We started from a minibinder of 63 residues, with two helices and two strands, that had no well-defined way of sitting on its target, a ZPR1 zinc finger domain-containing protein from a Hadesarchaea archaeon.

Here was the starting design: MLSFSEYLQKLSPEQREEAIRSFLEDAKRKAERLGLSPSGPSKLVPVKENGRETYEVVFLDRR

And here was the target: MREFRAPIERCPFCGSSGTCTFLGKIHDIPYFGETIESLVYCSACGFKHADIMHTEEKEPARYEFEITSSDDMSVRVVRSSTGVITIPTLGVTVYPGPASQGFVSNIEGVLNRISDAILMATKSAGEDEKREGEEKLRMIEEIKEGKRTAVIVISDERGLSAIIHPRAKRIPLKSVKPNGFQVHGNSRFHTE

The predicted pose of the binder on its target:
């Protein structure tokens, strides 16, 4: 396994000297290429920030994958801090917010994350919205058990997200961004 | 150097509500440019990652 670390002169959050480290884990991902799972950690203040980087420039892309059995729970997923996750049959979209972090996970981990997000989103909702959230949570459990199929979609304007499986469909996105506005709240440590 | 959460906490309650609403509207427009069509309510949802609280926007479309 390939891994590296480098000191950061000052923590981007607390400014402490000599306490901040960049950690990189290098993943060789079939068809997606060499991917770096990064973590910045400061031992003085406990600051941590994870994201996804790539050694090659990527183009905006969408990945679509049909979940058809419980075996699909282990399918690898890479989501950068700009990856938008949608499950159309559930009517759920999770858009990364300010300072959102990237991760390497699998379909089950993503579904668990979506369930947590639905639960939090409906915690103080009215009865109709809460009931719809509970139905979506039940559907997610059925998907995890292989009793319900669904399509999961990850759209990423930086092209740093992917679903890694032969049945995943990659669709290049038309250029949508980059010029007239900024999507920064979820990108990093506010160092740029 | 402020996180979004820390930025919001420096605002008055009225300013905070406006900032959140503006962010949700912007997230909806960005989702539409990605070819998505969220139509249901949207919420800014706290998420704890690596000991830090961040936020995500969750759209729950009607069935």
């Amino acid at each position: 396994m390939r891994e590296f670390r480098a000191p950061i002169e000052r923590c981007p959050f607390c400014g402490s000297s000599g306490t901040c480290t960049f950690l990189g884990k290098i993943h060789d991902i079939p068809y997606f290429g060499e991917t770096i799972e990064s973590l910045v950690y400061c031992s003085a203040c406990g600051f941590k920030h994870a994201d996804i980087m790539h050694t090659e420039e990527k183009e905006p892309a969408r990945y679509e994958f049909e979940i058809t059995s419980s075996d699909d729970m282990s399918v690898r997923v890479v989501r950068s801090s700009t990856g938008v996750i949608t499950i159309p049959t559930l009517g759920v979209t999770v858009y990364p917010g300010p300072a959102s972090q990237g991760f390497v996970s699998n379909i089950e981990g993503v579904l668990n994350r979506i369930s947590d997000a639905i639960l939090m989103a409906t915690k103080s909702a009215g009865e109709d919205e809460k009931r719809e959230g509970e139905e979506k949570l039940r559907m997610i459990e059925e998907i995890k058990e292989g009793k319900r199929t669904a399509v999961i979609v990850i759209s990423d304007e930086r092209g740093l997200s992917a679903i890694i499986h032969p049945r995943a469909k990659r669709i290049p996105l038309k250029s949508v961004k980059p010029n007239g506005f900024q999507v920064h709240g979820n990108s990093r440590f506010h160092t740029e | 150097m402020l996180s979004f959460s820390e930025y919001l906490q420096k605002l008055s309650p009225e300013q905070r509500e406006e900032a959140i609403r503006s962010f949700l509207e912007d997230a909806k427009r960005k989702a539409e440019r990605l070819g998505l069509s969220p139509s249901g309510p949207s919420k800014l949802v706290p998420v704890k990652e690596n000991g830090r609280e961040t936020y995500e926007v969750v759209f729950l479309d009607r069935r």

Every structure and outcome here was predicted, with no binding measurements behind it. Each variant was made from, and compared with, the best binder so far, which I'll call the working design.

The first variant, E49Y+V57F, changed a residue in each strand, neither with a known partner. Taken as a pair, the substitutions appeared to disfavor predicted binding. The added aromatic rings brought no reliable placement, so contacts offered no explanation.

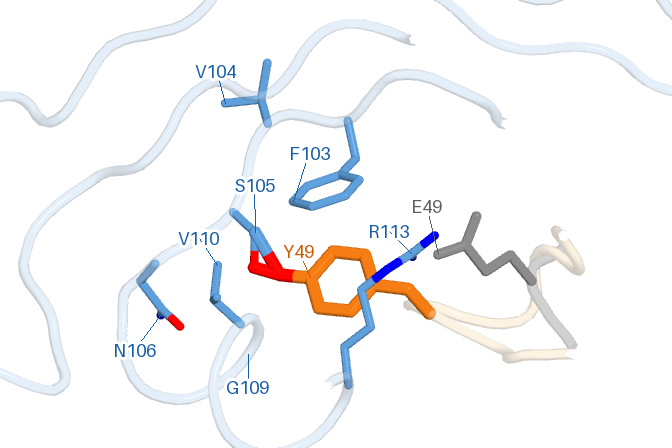
E49Y near target F103 and R113, with the old binder laid onto the new pose (old side chain gray, new orange, target residues blue). Throughout, dashed lines are the polar contacts of just the one model drawn; the text follows the consensus of the predictions, so the two can differ.

R33L+D61S removed charges from the second helix and the tail, again with no contacts to go on. These substitutions were predicted to disfavor binding to the target. The binder's position stayed uncertain.

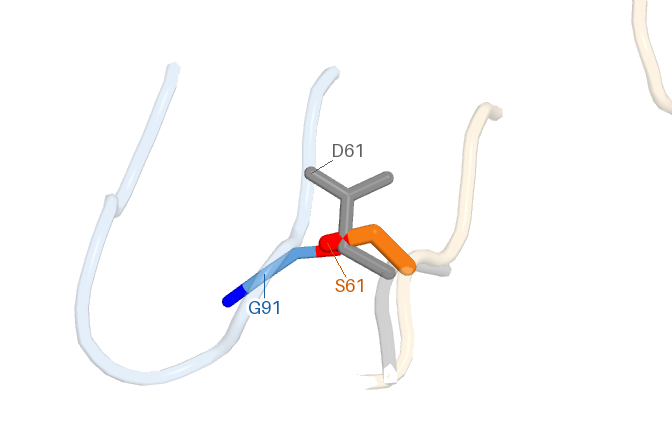
D61S beside target G91.

A27P+R63Q changed the same two unplaced regions. This variant's predicted affinity sank below the working design's. Proline may have disrupted the helix, though there was no dependable interface to inspect.

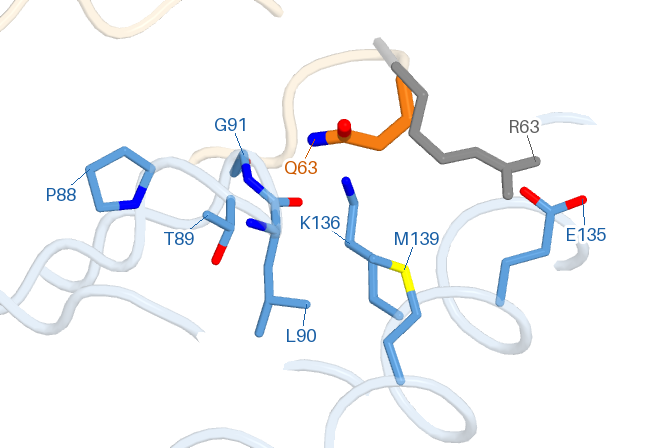
R63Q near target T89, E135 and K136.

Y55E+R62K replaced a strand tyrosine and a tail arginine, their partners also unknown. Edited this way, the binder was expected to bind less strongly. It still had no settled position, and the starting design stayed.

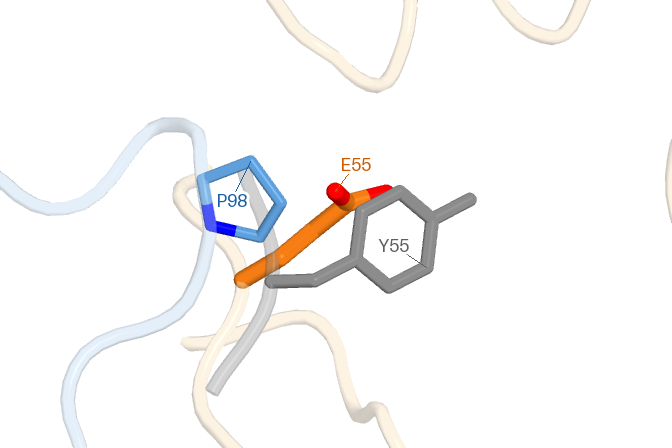
Y55E beside target P98.

E56Y replaced a second-strand glutamate with no assignable contacts. Versus the working design, this variant was predicted to be the stronger binder, and it was carried forward. The binder now had a defined seat, with Y56 against target V94 and A117. A ring probably suited that nonpolar patch better than a carboxylate, which is costly to bury.

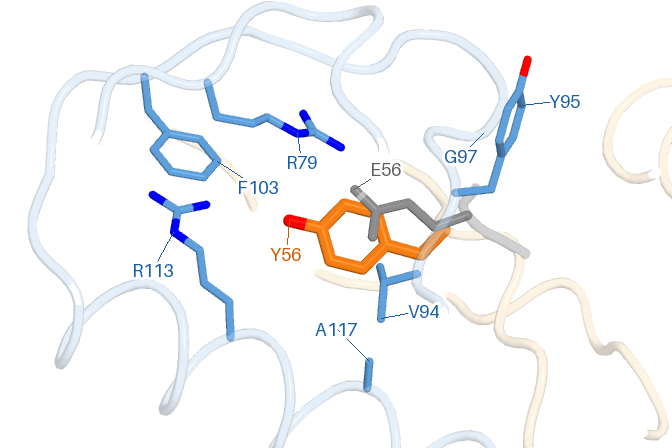
E56Y among target R79, V94 and A117.

Next came R52D+F59T. R52 had hydrogen-bonded to the backbone of target K48, while F59 lay against target T93 and paired with its backbone. Together, the substitutions appeared neutral for predicted binding and were not kept. D52 formed a salt bridge with target K48, and T59 retained the backbone bond but lost the packing. Gains and losses may have cancelled.

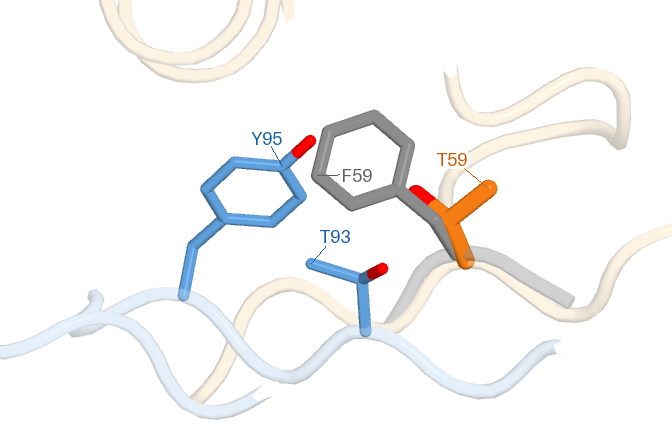
F59T beside target T93 and Y95.

In Y55H+R63Q, the tyrosine had shared a backbone hydrogen bond with target G97 and rested on target P98; the arginine had no regular partner. The pair was predicted to disfavor binding strongly. The binder lost its defined seat, perhaps because the smaller, more polar histidine covered the proline poorly, though that substitution was not tested alone.

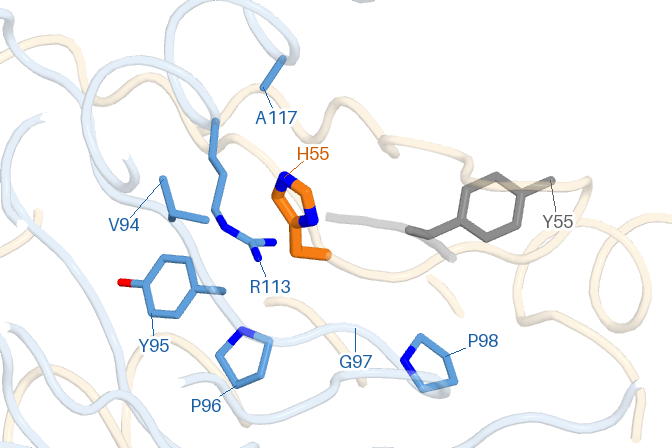
Y55H near target G97 and P98.

M1F+D61H changed both ends of the chain. M1 had touched target F13, and D61 had used its backbone to hydrogen-bond with target G91 and K136. The variant's computed affinity fell far below the working design's. With its placement now uncertain, the contacts could not tell us which substitution mattered.

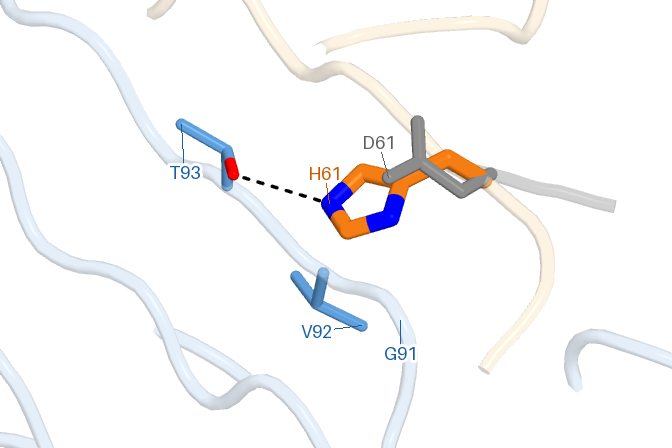
D61H near target G91, V92 and T93.

T54S+V58N replaced a threonine hydrogen-bonded to the target backbone at P98, A99 and S100, and a valine resting against target A121. With these substitutions, the binder was expected to bind much less strongly. It no longer docked reliably, possibly because polar asparagine was a poor match for the alanine's methyl group.

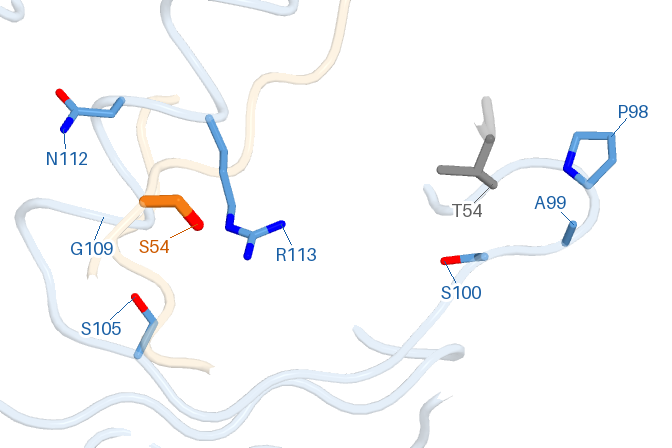
T54S near target P98, A99 and S100, with the variant laid onto the earlier design's pose.

E49R+V58Y changed that valine again, along with a glutamate that formed salt bridges to target R79 and R113 and hydrogen bonds to target Q101. Versus the working design, this was predicted to be a far weaker binder. No clear placement survived. An arginine facing two arginines could have been repelled, and tyrosine may have been too bulky for the valine's space.

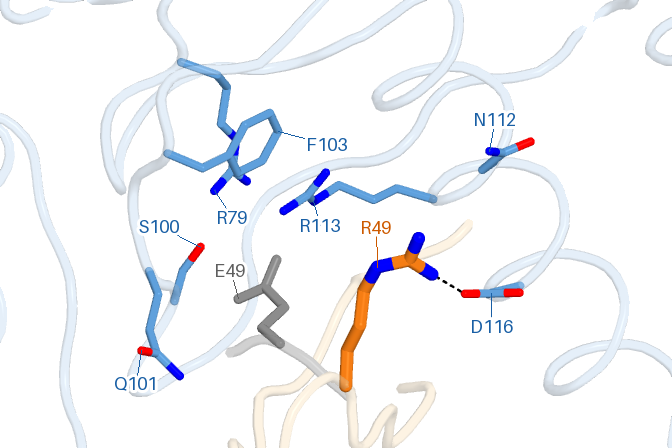
E49R near target R79, Q101 and R113.

In F23E+V47L, the helix phenylalanine had lain against target G97 and P98, while the first-strand valine made no lasting contact. Taken together, the substitutions appeared to favor predicted binding greatly, and both entered the working design. E23 still touched target P98, and L47 reached target D116 and A117. Leucine's extra length plausibly closed a gap against that target helix, although its share of the gain was not isolated.

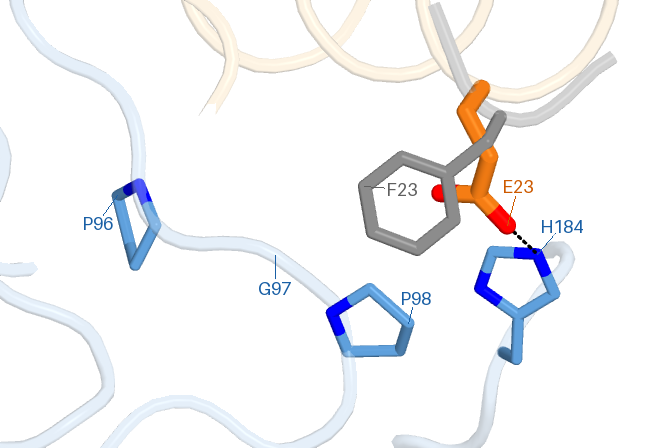
F23E near target G97 and P98.

K43R+D61A replaced a first-strand lysine that touched target A121 and bonded to its backbone, and the tail aspartate beside target G91 and K136. The pair favored binding in the prediction and was carried forward. R43 kept the lysine's contacts and added a salt bridge to target E129, probably helped by its longer reach. A61 preserved the backbone bonds, suggesting they had never needed the acidic side chain.

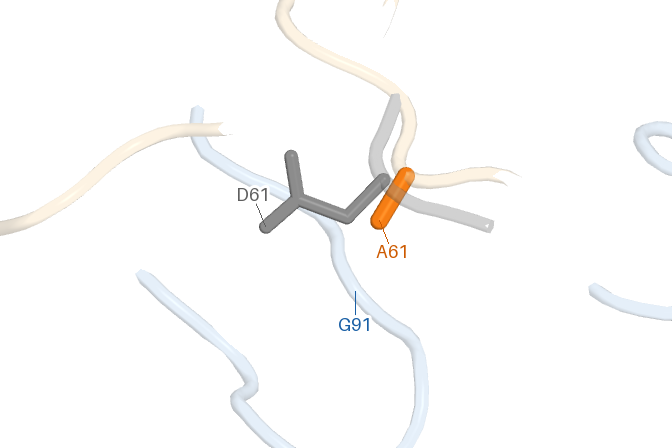
D61A beside target G91.

R52Q+Y55W changed the second strand. By then R52 touched target F47 and hydrogen-bonded to target K48 and H49, while Y55 paired with the backbone of target G97. The variant's predicted affinity rose above the working design's, and both substitutions stayed. Q52 lay against target K48, and W55 both covered target G97 and P98 and bonded to their backbone. The broad indole may have fitted this loop better, and removing a positive charge beside a lysine may also have helped.

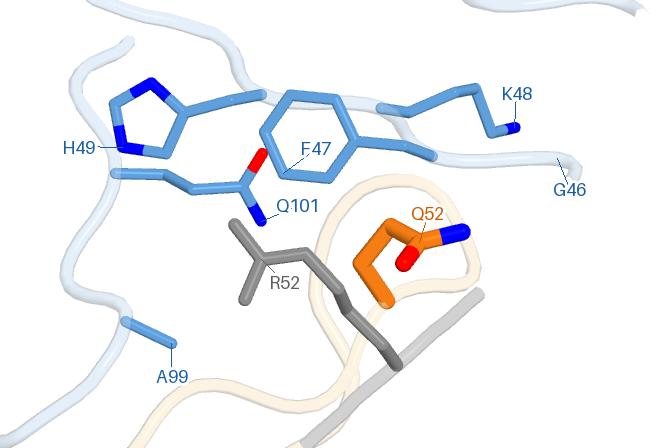
R52Q near target F47, K48 and H49.

In P46Y+R62N, the proline had nestled against target M120, and the arginine had formed a salt bridge with target E129 while touching target E132. So edited, the binder was expected to bind less strongly. Y46 only grazed the methionine, and N62 only brushed target E132. Poorer packing and the missing charge pair were both plausible causes.

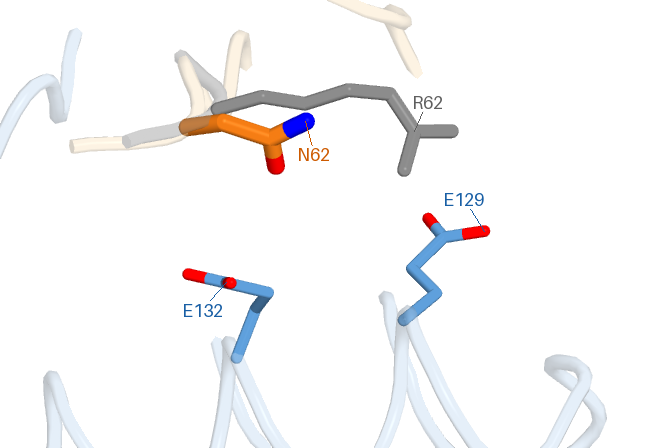
R62N near target E129 and E132.

R33A+T54A trimmed an arginine that skimmed target V176 and P178, and a threonine bonded to the backbone of target A99. Versus the working design, this variant was modelled as the stronger binder, and it took over. The alanines' own contacts did not explain why: A33 had no steady partner, and A54 only grazed the target loop. Binder E49 and N50, however, gained hydrogen bonds to target Q101, so the neighboring residues may have settled more closely.

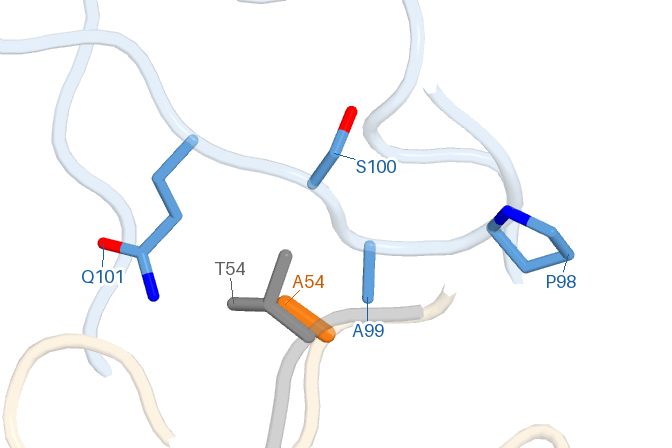
T54A near target P98, A99, S100 and Q101.

L2F+R29Y replaced a leucine in faint contact with target F13 and a helix arginine with no consistent partner. As a pair, they appeared binding-neutral in the prediction and were left behind. F2 remained marginal and Y29 met target P178, while binder M1 lost its backbone bond to target F13, perhaps an even trade.

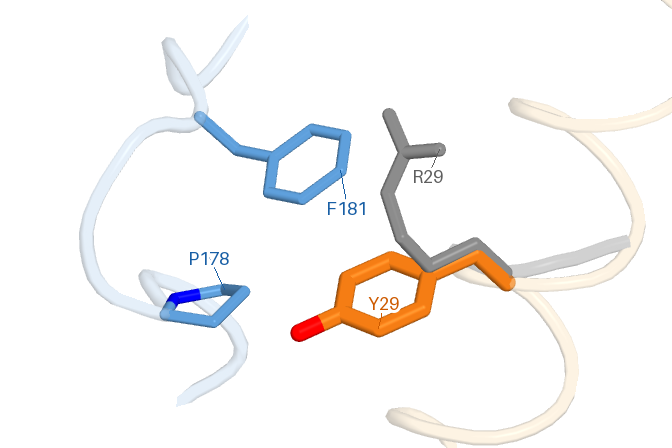
R29Y near target P178 and F181.

F4I+A61V changed a first-helix phenylalanine lying on target P98, and the alanine bonded through its backbone to target G91 and K136. These substitutions were predicted to disfavor binding sharply. Both new residues kept those contacts, though binder W55 lost its packing against target P98. That hardly explained so large a drop; F4 may have supported the tryptophan, or branched valine may have strained the tail.

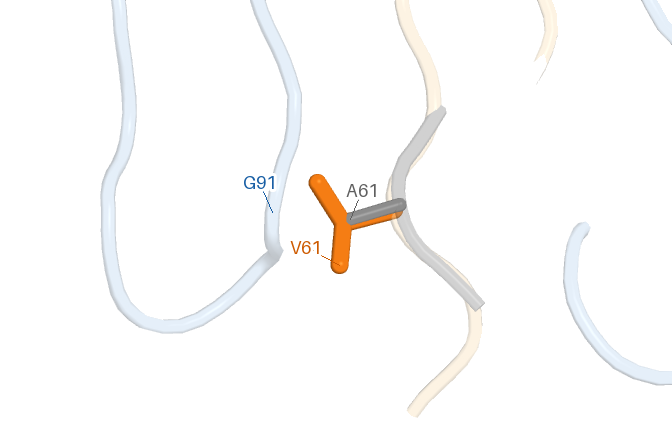
A61V beside target G91.

The best design overall therefore carried F23E+R33A+K43R+V47L+R52Q+T54A+Y55W+E56Y+D61A. It had a confidently modelled interface and was predicted to bind far better than the start.

Its sequence was: MLSFSEYLQKLSPEQREEAIRSELEDAKRKAEALGLSPSGPSRLVPLKENGQEAWYVVFLARR

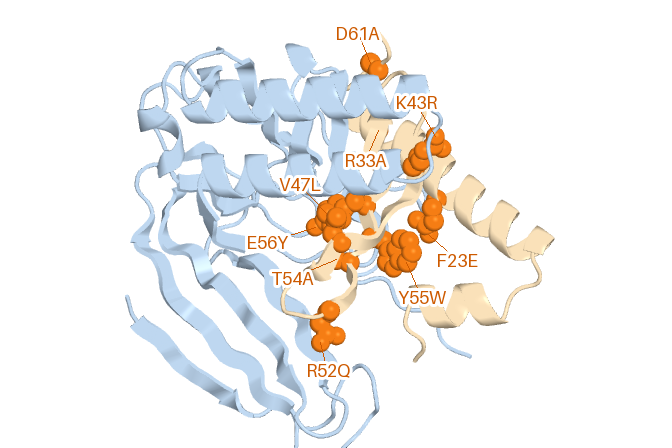
The final complex, with the target pale blue, the binder pale orange and side chains that differ from the start as orange spheres.

So what did this target want? The predictions favored a binder strand and tail running along target G91 to P98, held by backbone hydrogen bonds from binder positions 55, 57, 59 and 61. They favored tyrosine at binder 56, against target V94, which was the only gain traced to a single substitution. The other preferences were inferred from pairs: a large aromatic at binder 55 over target P98, aliphatic side chains at 47 and 58 against the target helix around A117 and A121, and small alanines at 54 and 61.

Around that core, the predictions favored complementary charges, with binder E49 facing target R113 and binder R43 facing target E129. The changes to avoid, each seen only alongside another substitution, were histidine or glutamate at binder 55, asparagine or tyrosine at 58, a positive charge at 49, histidine or valine at 61, and giving up the snug packing of binder F4 or P46.